# Editing a minibinder against an rRNA methyltransferase F PUA-like domain protein

The target was a bacterial rRNA small subunit methyltransferase F RNA-binding PUA-like domain-containing protein.

Target sequence: MSLDWLKSSERETALFALADRFGIPVSAFDGYALYKKGDHISAVRSEAVEADALLHAQEGGIPLLKTGKGGVSKPATAGILVFGVHATKAVADLSSNDLKGLAEGRSLPAGEGKGYVIVRVDGVVAGMALLRDGRMVGQIPKWVTENLKMSGRESFATEG

Starting minibinder sequence: MKEKIKEIILKFGLKEKIRDIKKLIDEVKNDNDYKKIIKILKIKKGLLELQSYFGKYGLPIVFDVLDEIEK

Here is the predicted structure of the unmutated complex.
């Protein structure tokens, strides 16, 4: 049994989308093999490929992209959390209060620009946001918000 | 499965990385300040990186395997 590995051209296209949008160099993915399953592309360590039958690598890995019809790709938050540290553009540094606001559904005043940006707090990548019409709207994972409010497992049911 | 995970940990020098993630997890359990989110983000990143080595079935037992290696 083998994963549906990306051909070299498919890999180049996928990684170029991240390089073009965020300036993440293709070399950041050296040592990773990319596979597709449905409309998702994920990364596993090349070393894990030989262990696939035992470790079921296709049931894991780092989600990178979700592709739509026509080849349009949306970055996955998990991939941004791992590889976004390498970004050279489309990065916004926020306070933890601003991050909390985005996670609660508030928009923030933003400067010029549109499209997705990587959000950082204290130099640590926290997710993505969308810039539109002078505003920033968050794509912050719910688990970030939930962990800020948790004092135990009963907090999972509480909305932010 | 444990033997293969042990081989990967040793071959690729992952002991310190796994130990550091475990330390962050322990710190978060006892941390009540705003810096908790920074630690949680680092934990998530680290766990995703480990998942890329060990997959869905390997990742849950990685800490136990490290304990076995170090005892």
């Amino acid at each position: 049994m083998s994963l549906d590995w990306l051909k070299s051209s498919e890999r180049e296209t996928a990684l170029f989308a991240l390089a073009d949008r965020f300036g993440i160099p293709v070399s950041a993915f050296d040592g990773y093999a990319l596979y597709k399953k449905g409309d998702h592309i994920s990364a596993v360590r090349s070393e894990a490929v030989e262990a696939d039958a035992l470790l079921h690598a296709q049931e894991g890995g780092i989600p990178l992209l979700k592709t739509g019809k026509g080849g349009v790709s949306k970055p996955a938050t998990a991939g941004i959390l791992v590889f976004g540290v390498h970004a050279t553009k489309a990065v916004a540094d926020l306070s933890s209060n601003d991050l909390k606001g985005l996670a609660e559904g508030r928009s923030l005043p933003a400067g010029e620009g549109k499209g997705y940006v990587i959000v950082r707090v204290d130099g640590v990548v926290a997710g993505m946001a969308l810039l539109r019409d002078g505003r920033m709207v968050g794509q912050i994972p719910k688990w970030v918000t939930e962990n800020l409010k948790m004092s135990g497992r009963e907090s999972f049911a509480t909305e932010g | 499965m444990k033997e293969k995970i042990k081989e990967i940990i040793l071959k690729f020098g992952l002991k310190e990385k796994i130990r550091d993630i475990k330390k962050l997890i322990d710190e978060v359990k006892n941390d009540n300040d705003y810096k908790k989110i920074i630690k949680i983000l680092k934990i998530k990143k680290g766990l995703l990186e480990l998942q890329s080595y060990f997959g869905k079935y390997g990742l849950p037992i990685v800490f136990d395997v490290l304990d076995e290696i170090e005892k």

All structures and binding outcomes described here were predicted by computation, and none was measured in a laboratory.

## Design 1: K42V/E49R/Y53F/F54A

All four edits fell in binder helix 3. Lys42 had rested against target Val124 and Glu49 against target Val82, while Tyr53 hydrogen-bonded to target Arg45 and Phe54 grazed target Leu55.

The predictions indicated that this combination probably impaired binding severely. No reliable bound arrangement emerged, so the starting design was kept. Removing the tyrosine hydroxyl may have mattered, but no edit could be singled out.

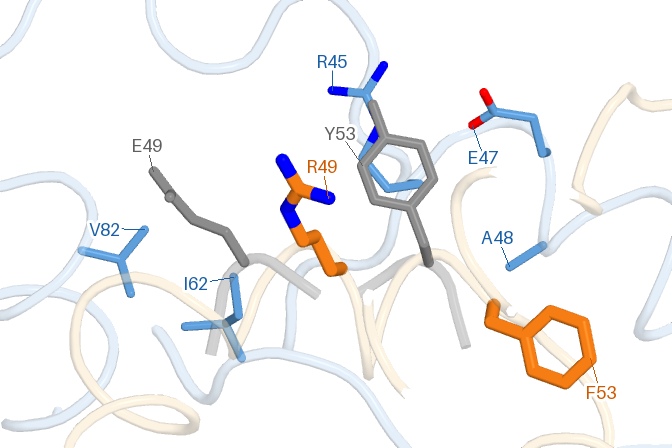
Y53F and E49R near target Arg45, Glu47 and Val82, with old side chains in gray, new ones in orange and target residues in blue. These views use one predicted model apiece and draw its polar contacts as dashes; the description keeps to bonds found in a majority of the models.

## Design 2: K11Y/I38A/K45E/Y57I

In binder helix 3, Ile38 had contacted target Val121, and Lys45 target Val82. Tyr57 in helix 4 brushed target Leu55 and Glu59, while Lys11 in helix 1 had no lasting partner.

Predicted binding after these edits was tentatively reduced, and they were dropped. Ile57 met target His56, Glu45 stayed against Val82 and Tyr11 remained unengaged, but Ala38 only skimmed target Val124. Lost hydrophobic bulk at position 38 and the charge reversal at 45 were both plausible causes.

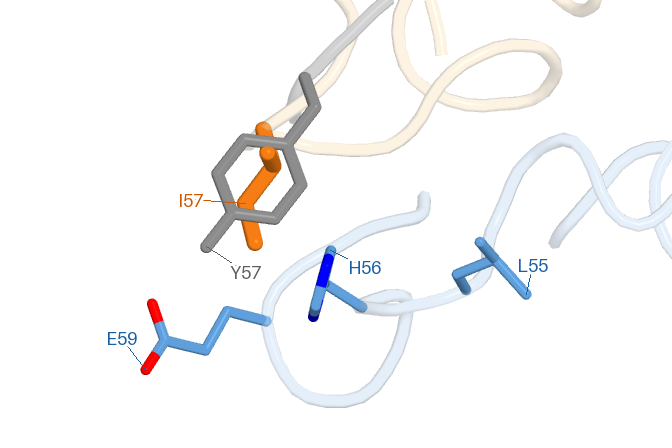
Y57I beside target Leu55, His56 and Glu59.

## Design 3: L41K

Leu41, in binder helix 3, had nestled among target Val124, Ala126 and Trp143.

The L41K variant's computed binding underperformed the best design so far, and it was set aside. Lys41 still touched Trp143 and hydrogen-bonded to the backbone of target Val125, but gave up the packing against Val124 and Ala126. Hydrogen bonds from binder Gln51 to target Gly61 and from binder Tyr53 to target Arg45 also disappeared. A charged side chain probably suited this nonpolar patch poorly, even with a backbone partner.

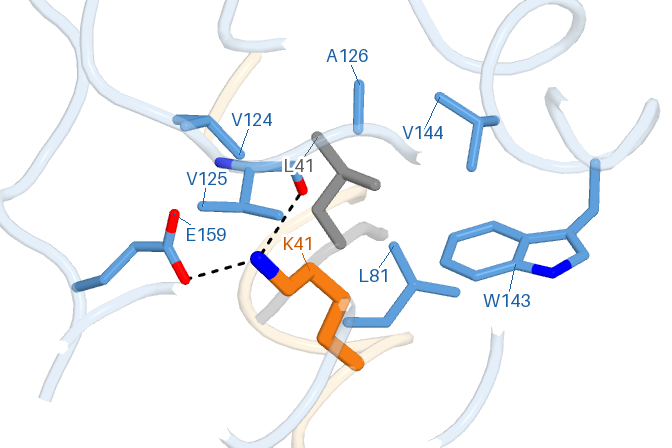
L41K among target Val124, Val125, Ala126 and Trp143.

## Design 4: K45E

This edit reversed the charge of Lys45 in binder helix 3, which had lain against target Val82.

Modeled alone, K45E appeared to impair binding, so lysine stayed. Glu45 made only glancing contact with target Leu81 and Val82, and the same Gln51 and Tyr53 hydrogen bonds were lost as in design 3. Lysine's long hydrocarbon stem may have covered this surface better than glutamate could, although glutamate had kept the Val82 contact in design 2, so charge may also have mattered.

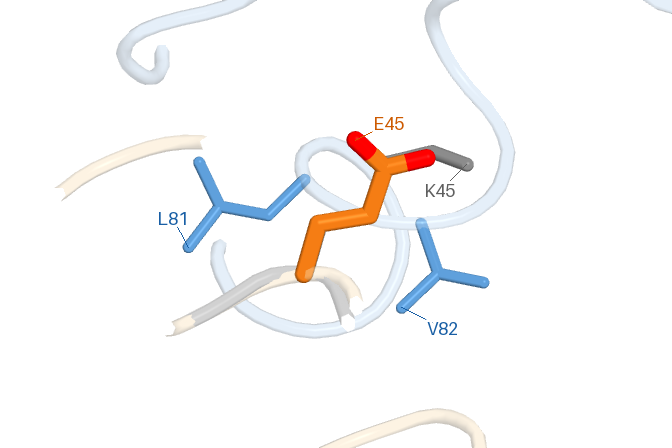
K45E beside target Leu81 and Val82.

## Design 5: K36L/K44W/K45F/G58R

In binder helix 3, Lys44 had leaned on target Trp143 and Lys45 on target Val82, while Lys36 grazed target Asn147 and Met150. Gly58 in helix 4 just reached target Leu55.

Together these edits probably impaired binding greatly, according to the prediction, and none was retained. The binder could not be placed with confidence, leaving no contacts to explain the result. Bulky rings may have crowded a surface that flexible lysines could follow.

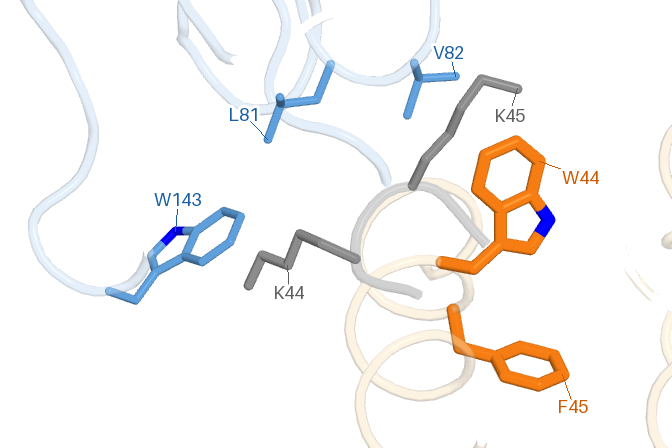
K44W and K45F, laid onto the earlier design's pose, with target Leu81, Val82 and Trp143.

## Design 6: I38V

This edit trimmed one carbon from Ile38 in binder helix 3, which had touched target Val121.

Predicted binding after I38V was tentatively unchanged, and isoleucine was kept. Val38 settled against target Asp122 and Val124, while binder Leu41 lost contact with target Trp143. The position seemed to tolerate a slightly smaller branched hydrophobic residue.

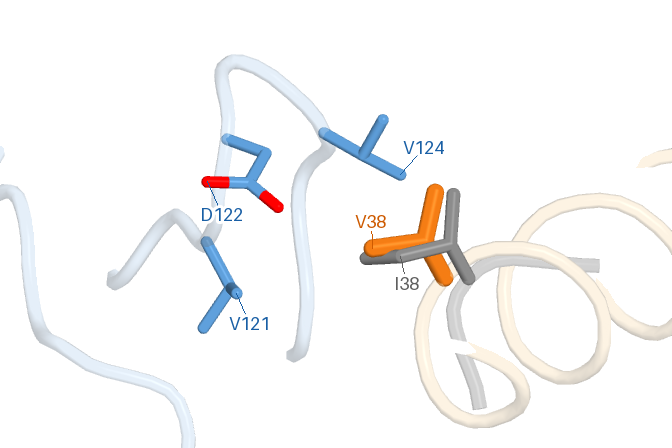
I38V with target Val121, Asp122 and Val124.

## Design 7: I40K

Ile40, in binder helix 3, had sat against target Trp143 and Asn147.

The I40K variant outperformed the starting design in predicted binding and became the best design so far. Lys40 hydrogen-bonded to the backbone of target Trp143, Val144 and Glu146, and packed against Trp143, Val144 and Leu148. Farther away, binder Ile8 gained contact with target Leu55, and binder Phe12 with target Ala48.

Carbonyl oxygens at the end of a helix lack their usual hydrogen-bond partners. Lysine's ammonium group plausibly capped such a site on the target while its stem preserved nonpolar contact.

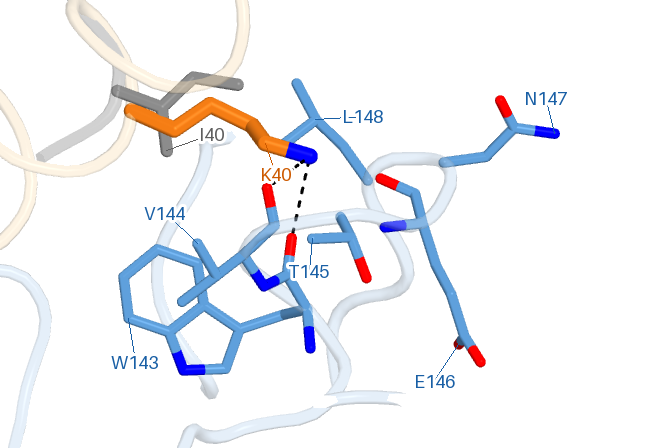
I40K with target Trp143, Val144, Glu146 and Leu148.

## Design 8: I37T/L41D/E49R/F54H

Along binder helix 3, Ile37 had contacted target Val144 and Thr145, and Leu41 target Val124, Ala126 and Val144. Glu49 lay against target Val82, and Phe54 brushed target Leu55.

When modeled, this set appeared to impair binding sharply, and it was discarded. There was no dependable complex to inspect. Aspartate in the hydrophobic site of Leu41 was a reasonable suspect, given L41K, but its effect was not isolated.

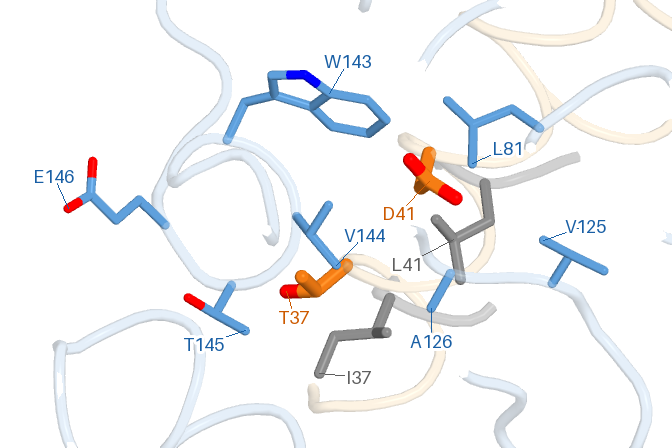
I37T and L41D, laid onto the earlier design's pose, with target Ala126, Trp143, Val144 and Thr145.

## Design 9: M1R/I25V/S52T/Y57R

Binder Met1 had touched target Leu55, Ile25 in helix 2 had met target Phe156, and Tyr57 had grazed target Glu59. Ser52 in helix 3 fitted against target Val44 and Ile62, with a main-chain hydrogen bond to target Arg45.

These edits probably weakened binding, as computed, and were not carried forward. Arg57 formed a salt bridge with Glu59 and Thr52 added contact with target Tyr32, but Arg1 disengaged, and the recently gained contacts of binder Ile8 and Phe12 vanished. Losses near the binder's N-terminus may have outweighed the gains.

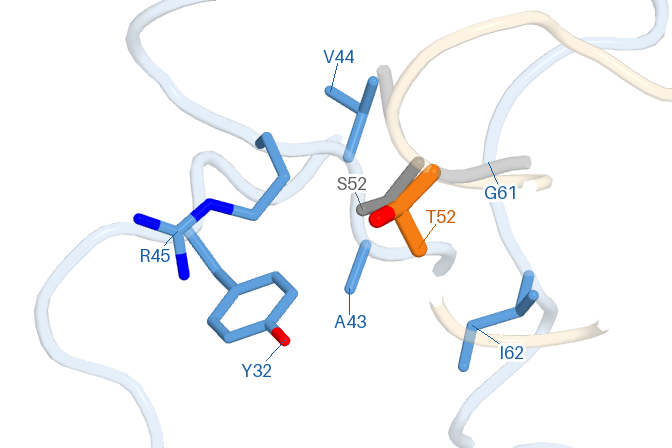
S52T among target Tyr32, Val44, Arg45 and Ile62.

## Design 10: V28W/L41M/K45Y/Y53L

Val28 in binder helix 2 had touched target Leu148. Binder Leu41 occupied the patch around target Val124, Lys45 covered target Val82, and Tyr53 hydrogen-bonded to target Arg45 and Glu47.

Predicted binding after these edits was, tentatively, much reduced, so the I40K design remained. No trustworthy placement was found, and the cause stayed unresolved. Leucine could not have supplied tyrosine's side-chain hydrogen bonds, and the new aromatic rings may have been hard to accommodate.

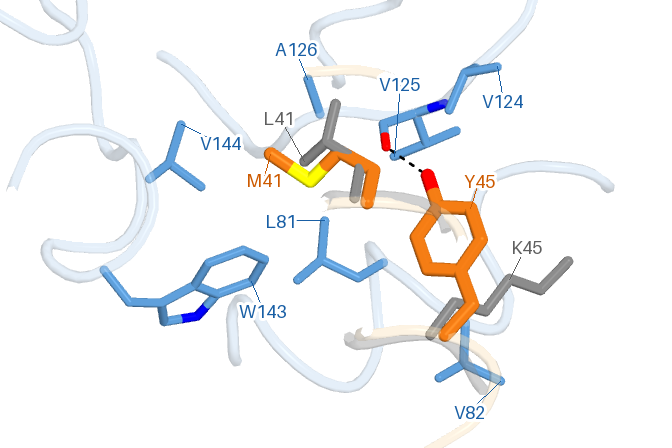
L41M and K45Y near target Val82, Val124, Ala126 and Trp143.

## Design 11: I25M/Y34N/K36R/S52A

Binder Ile25 had contacted target Phe156. In helix 3, Tyr34 touched target Ser96 and hydrogen-bonded to target Asp122, Lys36 had no consistent partner, and Ser52 lay against target Val44 and Ile62.

This variant's predicted binding surpassed the best design so far, and all four edits were carried forward with I40K. Ala52 kept the main-chain bond to target Arg45 and packed among target Tyr32, Val44, Arg45 and Ile62. Asn34 hydrogen-bonded to Ser96, whereas Met25 and Arg36 made only faint contacts. A methyl group may have suited the largely nonpolar site at 52, and Asn34 may have helped, but neither was tested alone.

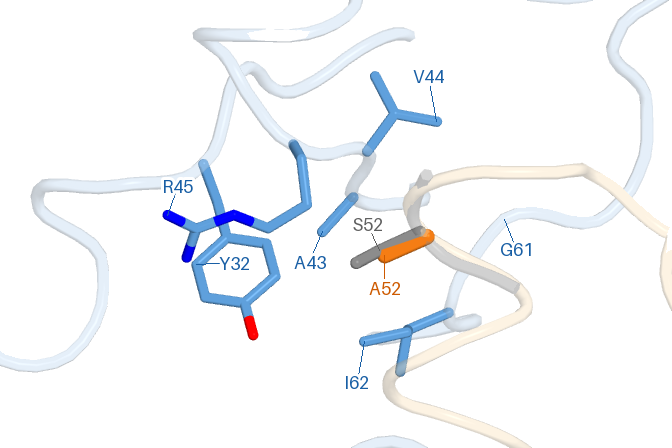
S52A among target Tyr32, Val44, Arg45 and Ile62.

## Design 12: K29E

This edit reversed the charge of Lys29 in binder helix 2, which had made no persistent contact with the target.

In the model, K29E appeared to leave binding unaffected, and it was not adopted. Glu29 found no steady partner either, which probably explained why the swap was tolerated here but not at position 45.

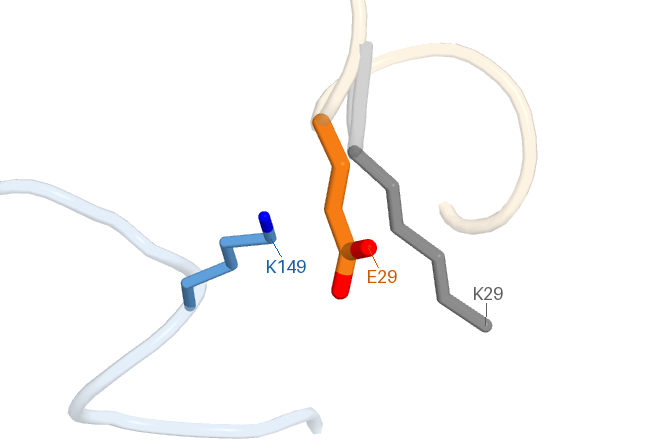
K29E with target Lys149.

## Design 13: V28S/R36A/G58A/P60L

Binder Val28 by now had no stable contact, and Arg36 only skimmed target Glu146, Asn147 and Leu148. In helix 4, Gly58 grazed target Leu55, and Pro60 target Arg153.

This combination probably made no difference to predicted binding, and the best design so far stood. Leu60 packed against Arg153 and formed a backbone hydrogen bond with it, Ser28 brushed Leu148, and neither alanine engaged the target. These positions seemed peripheral, although opposing effects could have canceled.

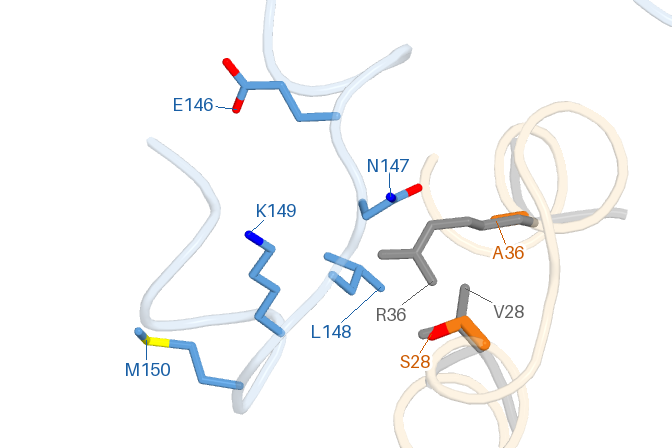
R36A and V28S near target Glu146, Asn147 and Leu148.

## Design 14: K40I

This edit restored the original isoleucine in place of binder Lys40, which had hydrogen-bonded to the backbone of target Trp143, Val144 and Glu146.

Computed binding after K40I was tentatively unchanged, and lysine was retained. Ile40 packed against target Trp143, Asn147 and Phe156. Meanwhile, binder Met25 reached Phe156, and binder Arg36 gained a hydrogen bond to the Asn147 backbone and a salt bridge with target Glu154. Neither Met25 nor Arg36 had been present in design 7, so their compensation may explain why lysine's advantage had faded.

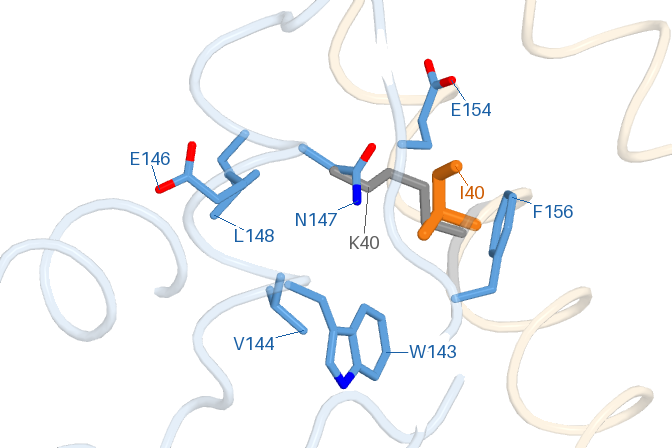
K40I with target Trp143, Asn147, Glu154 and Phe156.

## Design 15: Y53A

Tyr53, in binder helix 3, had both packed against and hydrogen-bonded to target Arg45 and Glu47.

The Y53A variant fell short of the best design so far in predicted binding, so tyrosine stayed. Ala53 still touched Arg45 but lost the hydrogen bonds and the Glu47 contact, and binder Phe12, Gln51 and Ala52 each lost some packing. Tyrosine's ring and hydroxyl probably suited this charged pair and steadied the neighboring interface.

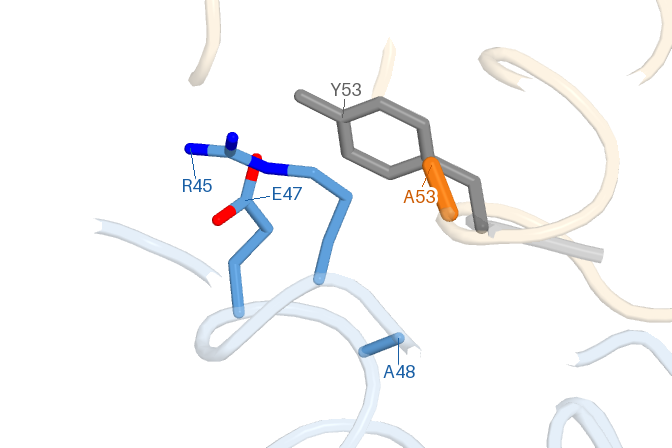
Y53A beside target Arg45, Glu47 and Ala48.

## Design 16: I38F/K40E/L41M/Y57F

Binder Ile38 had contacted target Val121 and Val124, and Leu41 target Val124, Ala126 and Val144. Lys40 bonded to the target backbone around Val144, and Tyr57 grazed target Ala57 and Glu59.

Modeled together, the edits appeared to impair binding and were dropped. The binder shifted on the target, Glu40 had no lasting contact, and Met41 lacked leucine's contact with Val144. Phe38 kept the same partners, and Phe57 met target Gln58. A carboxylate cannot donate hydrogen bonds to carbonyls, making K40E a plausible but unproven cause.

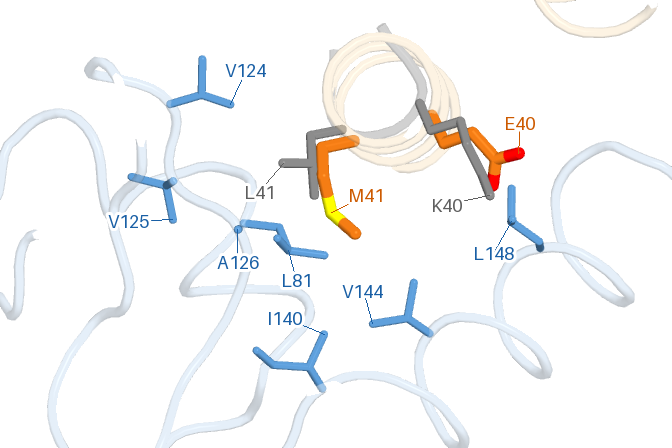
L41M and K40E near target Val124, Ala126, Val144 and Leu148.

## The overall best: I25M/Y34N/K36R/I40K/S52A

Design 11 finished as the best, with a confidently modeled interface and far better predicted binding than the starting design.

Its sequence: MKEKIKEIILKFGLKEKIRDIKKLMDEVKNDNDNKRIIKKLKIKKGLLELQAYFGKYGLPIVFDVLDEIEK

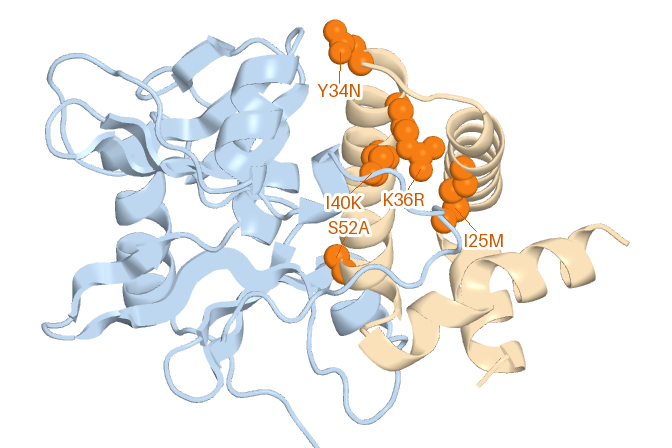
The whole final complex, with the target in pale blue, the binder in pale orange and the side chains that differ from the start as orange spheres.

## What this target wanted from a binder

The predictions favored an interface carried by binder helix 3. They supported a branched hydrophobic residue at 38 and leucine at 41, facing the patch around target Val124. Lysine was preferred to glutamate at 45, beside target Val82. Binder Leu48 covered target Ala78, Leu81 and Val82, although it was never varied.

Further along, the predictions favored tyrosine at 53 against target Arg45 and Glu47. A small alanine at 52 and a hydrogen-bonding asparagine at 34 were supported only as part of a group. At 40, lysine suited the target backbone around Trp143, though isoleucine did about as well once the design 11 edits were present.

The predictions argued against charge at 41, an acidic residue at 45 and removal of the Tyr53 ring. Less directly, they disfavored glutamate at 40, large aromatics at 44 and 45, and arginine at 49. Every large predicted loss came from changing several contact residues of helix 3 at once.